User: A phenylalanine sits second from the end of this target's chain, a large greasy ring at the edge of the site a nanobody is meant to cover. The target is a bacterial GIY-YIG nuclease family protein, possibly one domain of a longer chain. These are the starting sequences, each numbered straight through from its first residue.
Target: MYYVYILQSKKNQSLYIGYTTDIEKRLTEHNSGKSQATRPFRPYELIYYEAFVNMKDAKSREEYLKSGWGRRTINKMLKNYFL
Starting nanobody: QVQLQESGGGLVAAGGSLRLSCAASGNTSSIKIMGWYRQAPGKERELVASILNPRSINYADSVKGRFTISRDNAKNTVYLAMASLKPEDTAVYYCAARDVFRSPGAVSPLEDDYYWGQGTQVTVSS
What does the nanobody meet there?

Expert: That ring is the target's Phe82. Around it lie the target's Leu15 and Ile74, also greasy, and polar or charged neighbors such as Gln13, Ser14, Asn75 and Arg71. Phe41 sits on a separate loop. The nanobody reaches them with its three binding loops, CDR1, CDR2 and CDR3. Everything said here about structure and binding is computed, not measured, so whether any of these designs truly binds is unknown. Each candidate is built on the best design so far and compared with it.

User: The first candidate carries p.Asn58Val in CDR2 and p.Tyr114Lys late in CDR3. How does it do?

Expert: It is predicted to bind better than the starting design, and becomes the best design so far. Asn58's side chain hydrogen-bonds to the backbone of the target's Lys11; Val58 gives that up and rests against the target's Gln13 instead. The binder's Asn53 also loses a hydrogen bond to Leu83's backbone. Residue 114 has no lasting contact with the target before or after. Valine's greasy surface may suit the spot beside Gln13, but the two mutations came together, so neither can be credited alone.

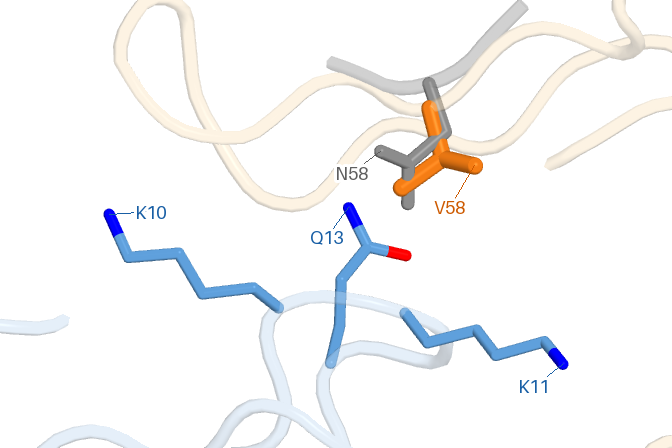
p.Asn58Val in close-up, with the old side chain gray, the new one orange, and the target's Lys10, Lys11 and Gln13 blue. Here and below, any dashes link polar atoms that lie close in one sampled model; some don't hold up in repeat predictions, and the text doesn't count them.

User: Next come three CDR3 mutations at once: p.Arg98Leu, p.Val100Leu and p.Pro109Phe. What is expected?

Expert: This candidate is expected to hurt binding badly, so the best design so far stays. Arg98 hydrogen-bonds to Ser14 and to Asn12's backbone. Val100 pairs backbone to backbone with Leu15 and nestles against Leu15 and Phe82, while Pro109 leans on Phe41. None of the three replacements can be placed reliably in the model. One likely factor is that leucine's side chain cannot form Arg98's hydrogen bonds, though the triple change hides each share.

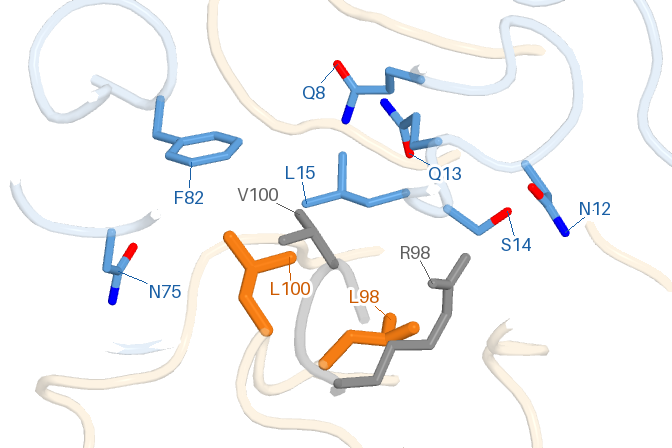
p.Arg98Leu and p.Val100Leu in close-up, with the target's Asn12, Ser14, Leu15 and Phe82 among the residues drawn.

User: What about p.Val107Thr alone, further along CDR3?

Expert: It ranks about level with the best design so far in the predictions, and is not carried forward. Val107 only grazes the target's Phe41, and Thr107 has no lasting contact at all. With so little contact to lose, a near-neutral result is plausible.

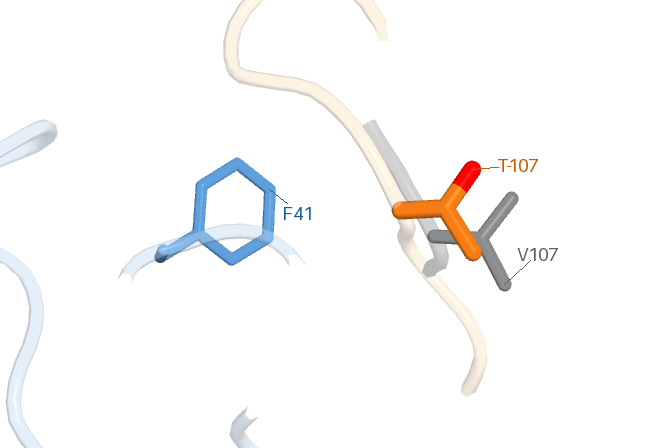
p.Val107Thr in close-up, with the target's Phe41.

User: The next candidate joins p.Asn53Ser in CDR2 with p.Arg102Ile and p.Ser108Thr in CDR3. Where does it land?

Expert: It is a poorer predicted binder, and the best design so far is kept. Asn53 lies against the target's Leu83, whereas the shorter Ser53 just skims Phe82 and Leu83. Arg102 covers Ser14 and Phe41; Ile102 loses both but makes a backbone hydrogen bond to Arg71. Thr108 gains contact with Phe41 just as the binder's Pro109 loses its own. The smaller reach of serine and isoleucine may explain the drop, without showing which matters more.

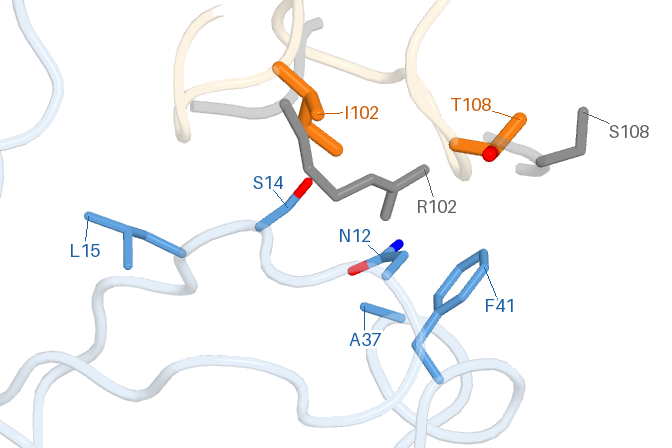
p.Arg102Ile and p.Ser108Thr in close-up, with the target's Ser14 and Phe41 among the residues drawn.

User: Now p.Ser56Glu in CDR2, with p.Phe101Thr and p.Ser108Glu in CDR3. How does that combination fare?

Expert: It is predicted to bind far worse, leaving the best design so far in place. Ser56 hydrogen-bonds to Gln13 through both its backbone and its side chain. Phe101 spreads over Leu15, Arg71 and Ile74, and Ser108 is only marginally in touch with Phe41. The model gives no dependable placement for any of the new residues. Threonine is much smaller than phenylalanine and has no ring, so lost greasy contact is a reasonable suspect, but not an isolated one.

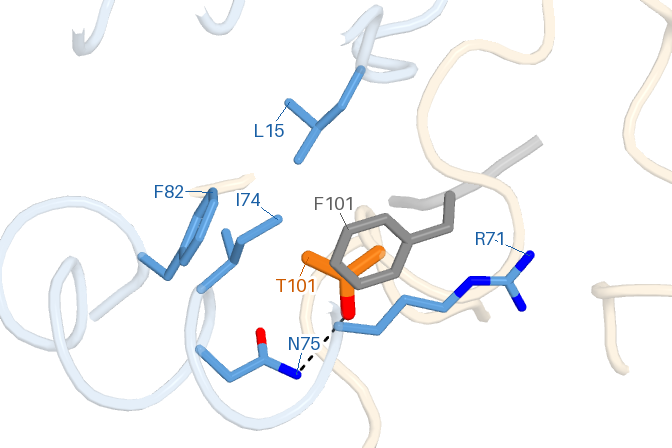
p.Phe101Thr in close-up, with the target's Leu15, Arg71 and Ile74 among the residues drawn.

User: The following candidate has p.Leu52Phe in CDR2 and p.Val100Arg in CDR3. Does it help or hurt?

Expert: It is expected to hurt, and by a wide margin, so nothing is carried forward. Leu52 and Val100 both lie against Phe82, and Val100 also touches Leu15 and pairs with its backbone. Neither replacement has a position that can be trusted. Arginine brings bulk and charge to a greasy spot, which probably fits poorly, although p.Leu52Phe may share the blame.

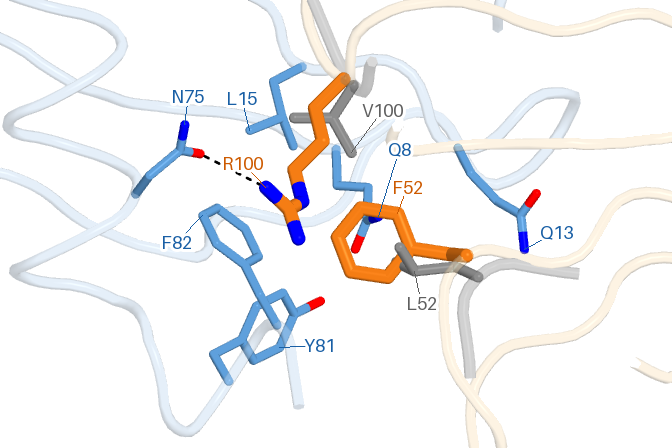
p.Leu52Phe and p.Val100Arg in close-up, with the target's Leu15 and Phe82 among the residues drawn.

User: What does p.Lys32Ser do in CDR1, as the only mutation?

Expert: It is predicted to diminish binding severely, and the best design so far is unchanged. Lys32 lies along the target's Phe82, and Ser32 cannot be placed with confidence. Because this mutation stands alone, the loss belongs to it. Serine is probably too short to cover the ring as lysine's long chain does.

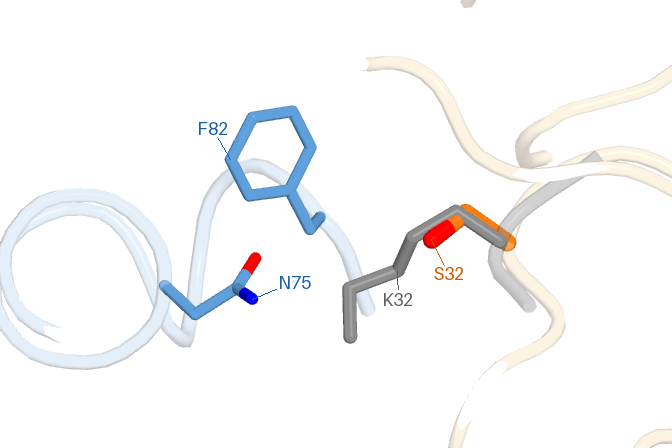
p.Lys32Ser in close-up, with the target's Asn75 and Phe82.

User: And its neighbor in CDR1, p.Ile33Tyr, also alone?

Expert: This candidate ranks far lower in the predictions, so isoleucine stays. Ile33 sits against the target's Gln13, and the model is unsure where Tyr33 would go. Tyrosine is larger and carries a polar hydroxyl, so it may not fit the space isoleucine fills.

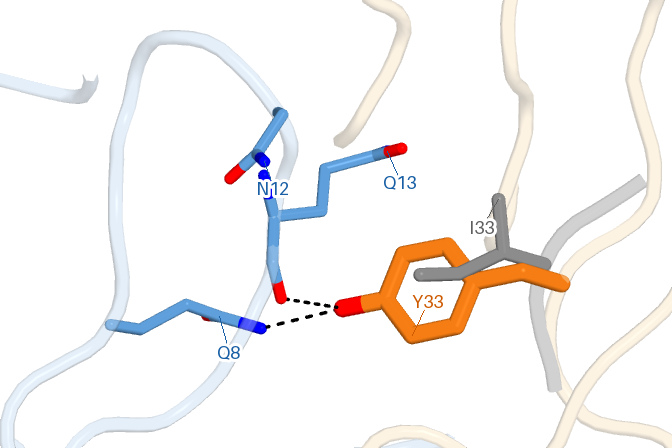
p.Ile33Tyr in close-up, with the target's Gln8, Asn12 and Gln13.

User: Three CDR3 mutations follow: p.Arg98Ser, p.Phe101Trp and p.Val107Gly. What is predicted?

Expert: The combination is a poorer predicted binder, and the best design so far holds. Trp101 keeps Phe101's contacts with Leu15, Arg71 and Ile74 and adds Ile17. Ser98, however, loses the hydrogen bonds to Ser14 and to Asn12's backbone. Gly107 drops a slight touch on Phe41, and Pro109 loses its contact there too. The short serine may cost more than the larger ring gains, but the mutations are not separated.

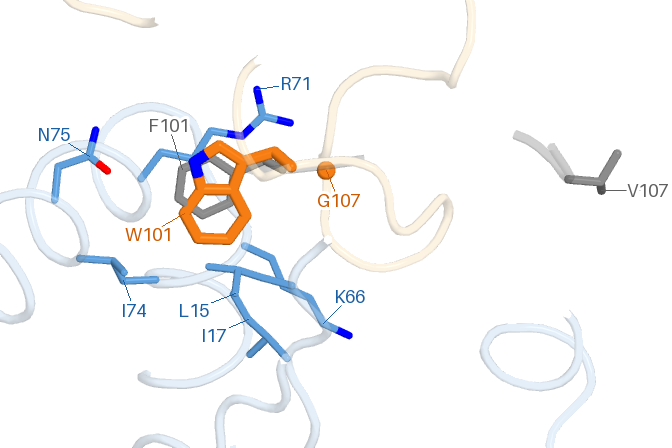
p.Phe101Trp and p.Val107Gly in close-up, with the target's Leu15, Ile17, Arg71 and Ile74 among the residues drawn.

User: The next one pairs p.Arg98Lys with p.Pro109Tyr, both in CDR3. Is that any better?

Expert: It is predicted to bind worse, so neither mutation is kept. Lys98 retains the hydrogen bond to Ser14 but loses the one to Asn12's backbone. Tyr109 hydrogen-bonds to Lys11's backbone and touches Lys11, Asn12 and Phe41. Elsewhere, Val58 gains contact with Lys11, and Arg102 a hydrogen bond to Ala37's backbone. With more contacts gained than lost, the contacts do not explain the result.

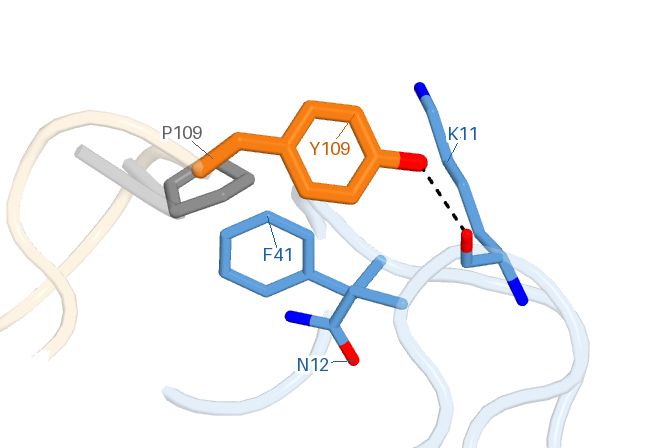
p.Pro109Tyr in close-up, with the target's Lys11, Asn12 and Phe41.

User: Then p.Ile33Ala in CDR1, together with p.Arg98Ser and p.Pro109Met in CDR3?

Expert: Binding is expected to suffer heavily, and the best design so far remains. The mutations replace Ile33 against Gln13, Arg98 with its hydrogen bonds to Ser14 and Asn12's backbone, and Pro109 against Phe41. No replacement has a reliable position. Alanine and serine are both much smaller than what they replace, which may leave contacts unfilled, but the shares cannot be divided.

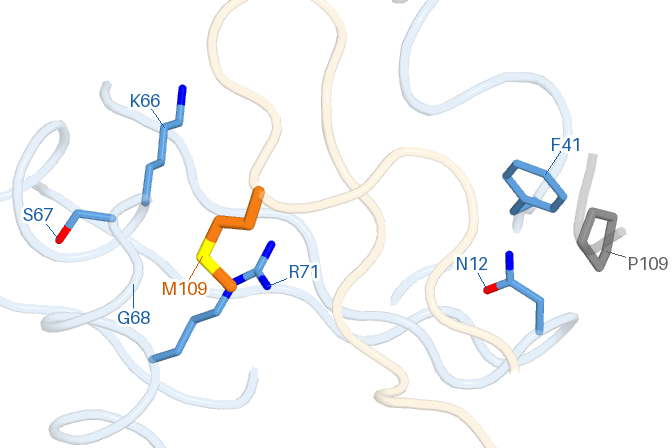
p.Pro109Met laid onto the earlier design's pose, with the target's Asn12, Phe41 and Arg71 among the residues drawn.

User: Another candidate takes position 58 back with p.Val58Asn and adds p.Val107Tyr. What happens?

Expert: It ranks lower in the predictions, and Val58 is retained. Asn58 recovers the hydrogen bond to Lys11's backbone but gives up valine's contact with Gln13. Tyr107 merely brushes Phe41, much as Val107 does. This agrees with the first candidate in favoring valine over asparagine at 58, though a second mutation was present both times.

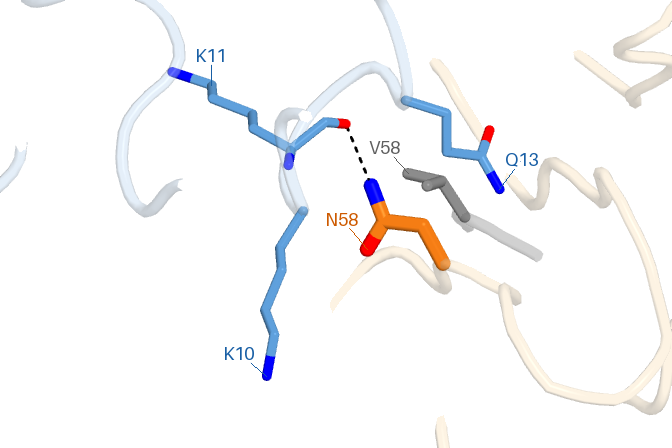
p.Val58Asn in close-up, with the target's Lys10, Lys11 and Gln13.

User: What about p.Phe101Val in CDR3, alone this time?

Expert: It is a poorer predicted binder, so phenylalanine stays. Val101 still touches Leu15, Arg71 and Ile74. The binder's Lys32 even gains contact with Asn75, and its Asp99 forms a salt bridge with the target's Arg71. The likely reason is size: valine has no ring and covers less of the same greasy surface.

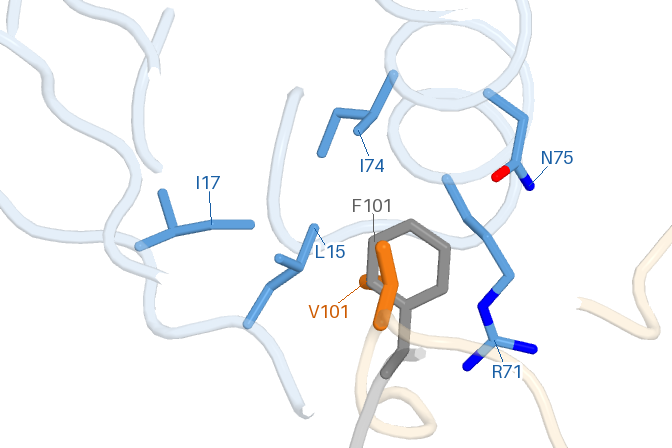
p.Phe101Val in close-up, with the target's Leu15, Arg71 and Ile74 among the residues drawn.

User: How does p.Ile51Pro with p.Ser56Leu, both in CDR2, and p.Pro109Asn in CDR3 compare?

Expert: The trio is predicted to diminish binding greatly, and is dropped. Ile51 has only a faint contact with Gln13, while Ser56 hydrogen-bonds to Gln13 through backbone and side chain, and Pro109 rests on Phe41. The new residues have no trustworthy placement. Leucine's side chain cannot replace serine's hydrogen bond, one probable cost among three changes.

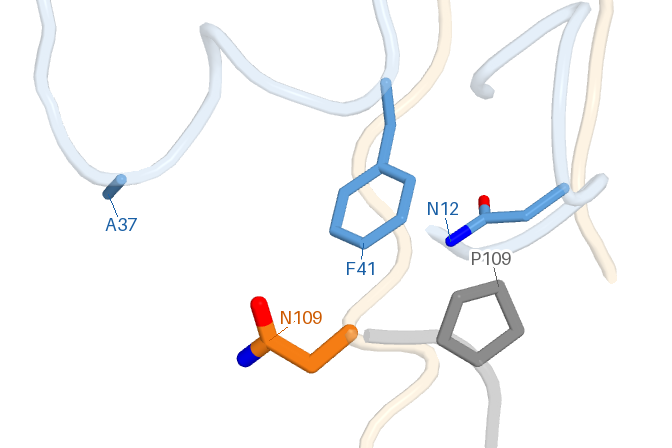
p.Pro109Asn laid onto the earlier design's pose, with the target's Asn12, Ala37 and Phe41.

User: Next is p.Asp113Tyr, a single mutation near the end of CDR3. What is its effect?

Expert: It is predicted to boost binding, and the new design becomes the best so far. Neither Asp113 nor Tyr113 has a lasting contact with the target, so the contacts do not explain the gain. The mutation removes a negative charge and adds an aromatic ring, but which of these matters, if either, is open.

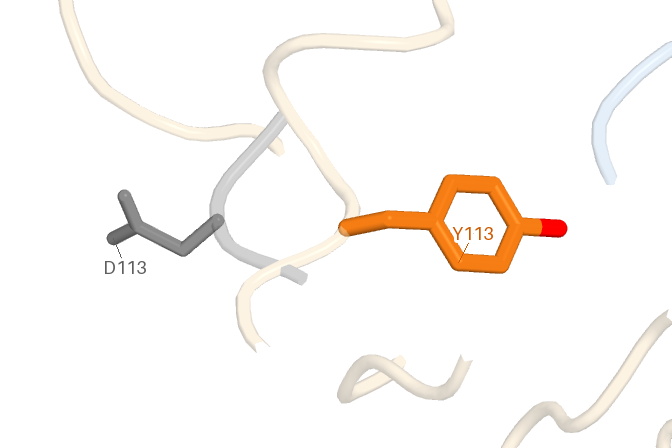
p.Asp113Tyr with the old binder laid onto the new pose; no target residue is close enough to be drawn.

User: Building on that, what do p.Ile51Val and p.Ile57Val in CDR2 do alongside p.Arg98Tyr in CDR3?

Expert: Together they are expected to hurt binding strongly, so the best design so far stands. Ile51 and Ile57 each make only slight contact with Gln13. Arg98 hydrogen-bonds to Ser14. None of the new side chains is placed with confidence. Tyrosine lacks arginine's positive charge, which may matter more than trimming two isoleucines, but this candidate cannot prove it.

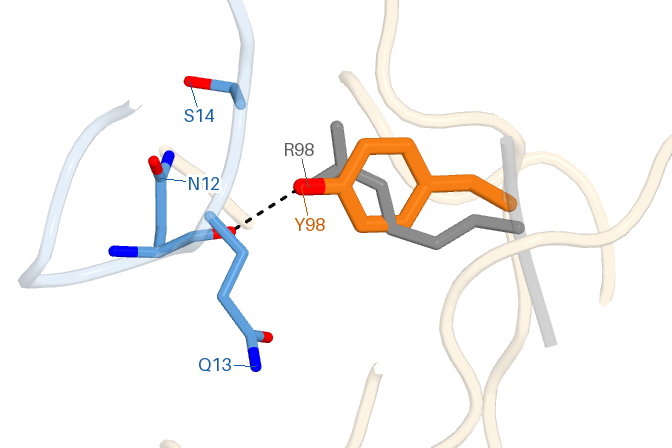
p.Arg98Tyr in close-up, with the target's Asn12, Gln13 and Ser14.

User: Does p.Arg98Gln, on its own, tell us more?

Expert: Yes: it ranks far lower in the predictions, and here the loss can be pinned on position 98. Gln98 loses the hydrogen bond to Ser14 and has only a glancing contact with Asn12. Glutamine is polar, but it is shorter than arginine and uncharged, so polarity alone seems not to be enough. Arg98 remains in the best design so far.

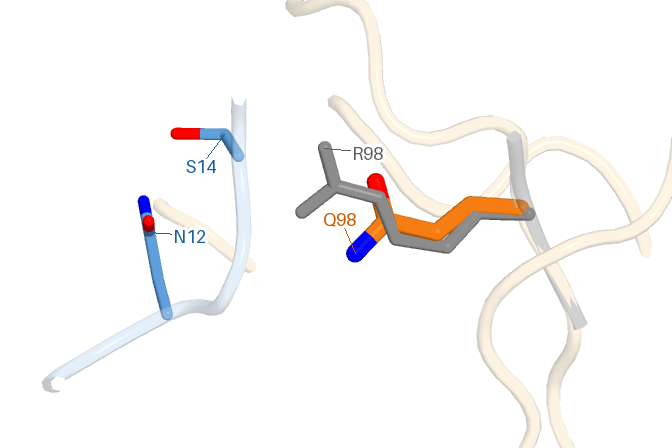
p.Arg98Gln in close-up, with the target's Asn12 and Ser14.

User: And p.Lys32Arg in CDR1 with p.Ser108Asn and p.Leu110Gln in CDR3?

Expert: This candidate is a better predicted binder and replaces the best design so far. Arg32 keeps lysine's contact with Phe82 and adds hydrogen bonds to Asn75, including one to its backbone. Residues 108 and 110 have no lasting contact with the target before or after. Arginine's extra hydrogen-bonding capacity is a plausible source of the gain, but the other two mutations were never tested apart from it.

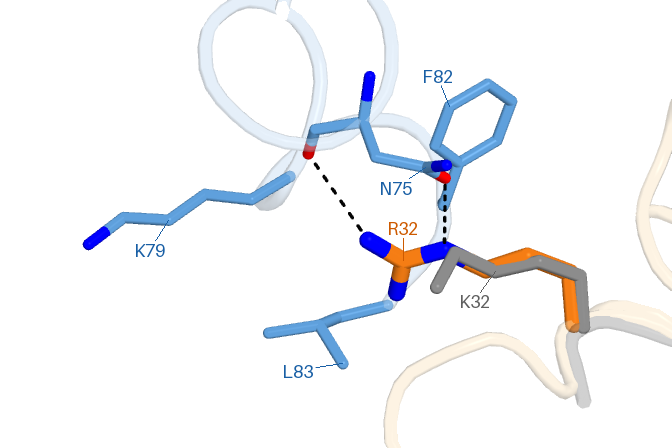
p.Lys32Arg in close-up, with the target's Asn75, Lys79, Phe82 and Leu83.

User: So which design comes out on top overall?

Expert: That last one. It carries p.Lys32Arg, p.Asn58Val, p.Ser108Asn, p.Leu110Gln, p.Asp113Tyr and p.Tyr114Lys, and is predicted to bind far better than the starting design. Its modelled interface deserves moderate confidence.
Final nanobody: QVQLQESGGGLVAAGGSLRLSCAASGNTSSIRIMGWYRQAPGKERELVASILNPRSIVYADSVKGRFTISRDNAKNTVYLAMASLKPEDTAVYYCAARDVFRSPGAVNPQEDYKYWGQGTQVTVSS

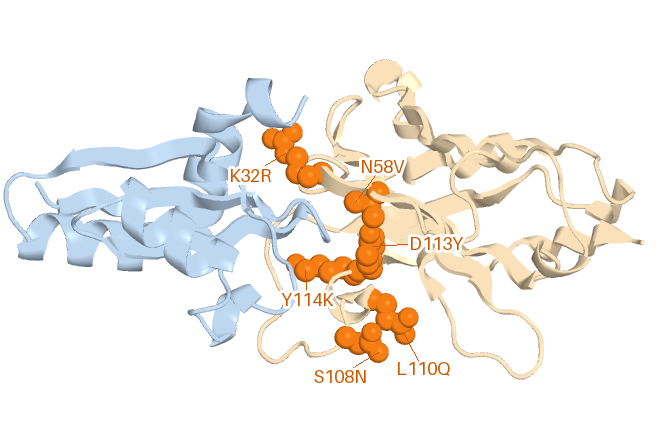
The whole final complex, with the target pale blue, the binder pale orange, and the side chains that differ from the start shown as orange spheres.

User: What, then, does this target want from a binder?

Expert: The predictions favor a greasy core with long, positively charged side chains beside it. Around the target's Leu15, Ile74 and Phe82, they favor phenylalanine at 101: valine alone lowered predicted binding, and threonine and tryptophan appeared only in losing combinations. Valine at 100 and leucine at 52 look suited to the same surface, though their replacements were never tested alone.

At 32, a long, positively charged side chain is favored for covering Phe82. Serine alone was heavily penalized, and arginine, which also reaches Asn75, came with a gain it may share. At 98, arginine is the clearest polar requirement: glutamine alone was costly, and every candidate with leucine, serine, lysine or tyrosine there also fell.

Near Gln13, isoleucine at 33 is favored over tyrosine, and probably over alanine. Serine at 56 and valine at 58 look favorable, with less certainty because their alternatives came in combinations. The same caution covers asparagine at 53, arginine at 102 and proline at 109, the residue that meets Phe41.

What the predictions advise against is shortening residue 32, removing the charge at 98, shrinking the ring at 101, or putting a charge at 100. Position 107 seems tolerant of threonine. And p.Asp113Tyr is a reminder that a residue far from the target can shift the prediction for reasons the contacts do not reveal.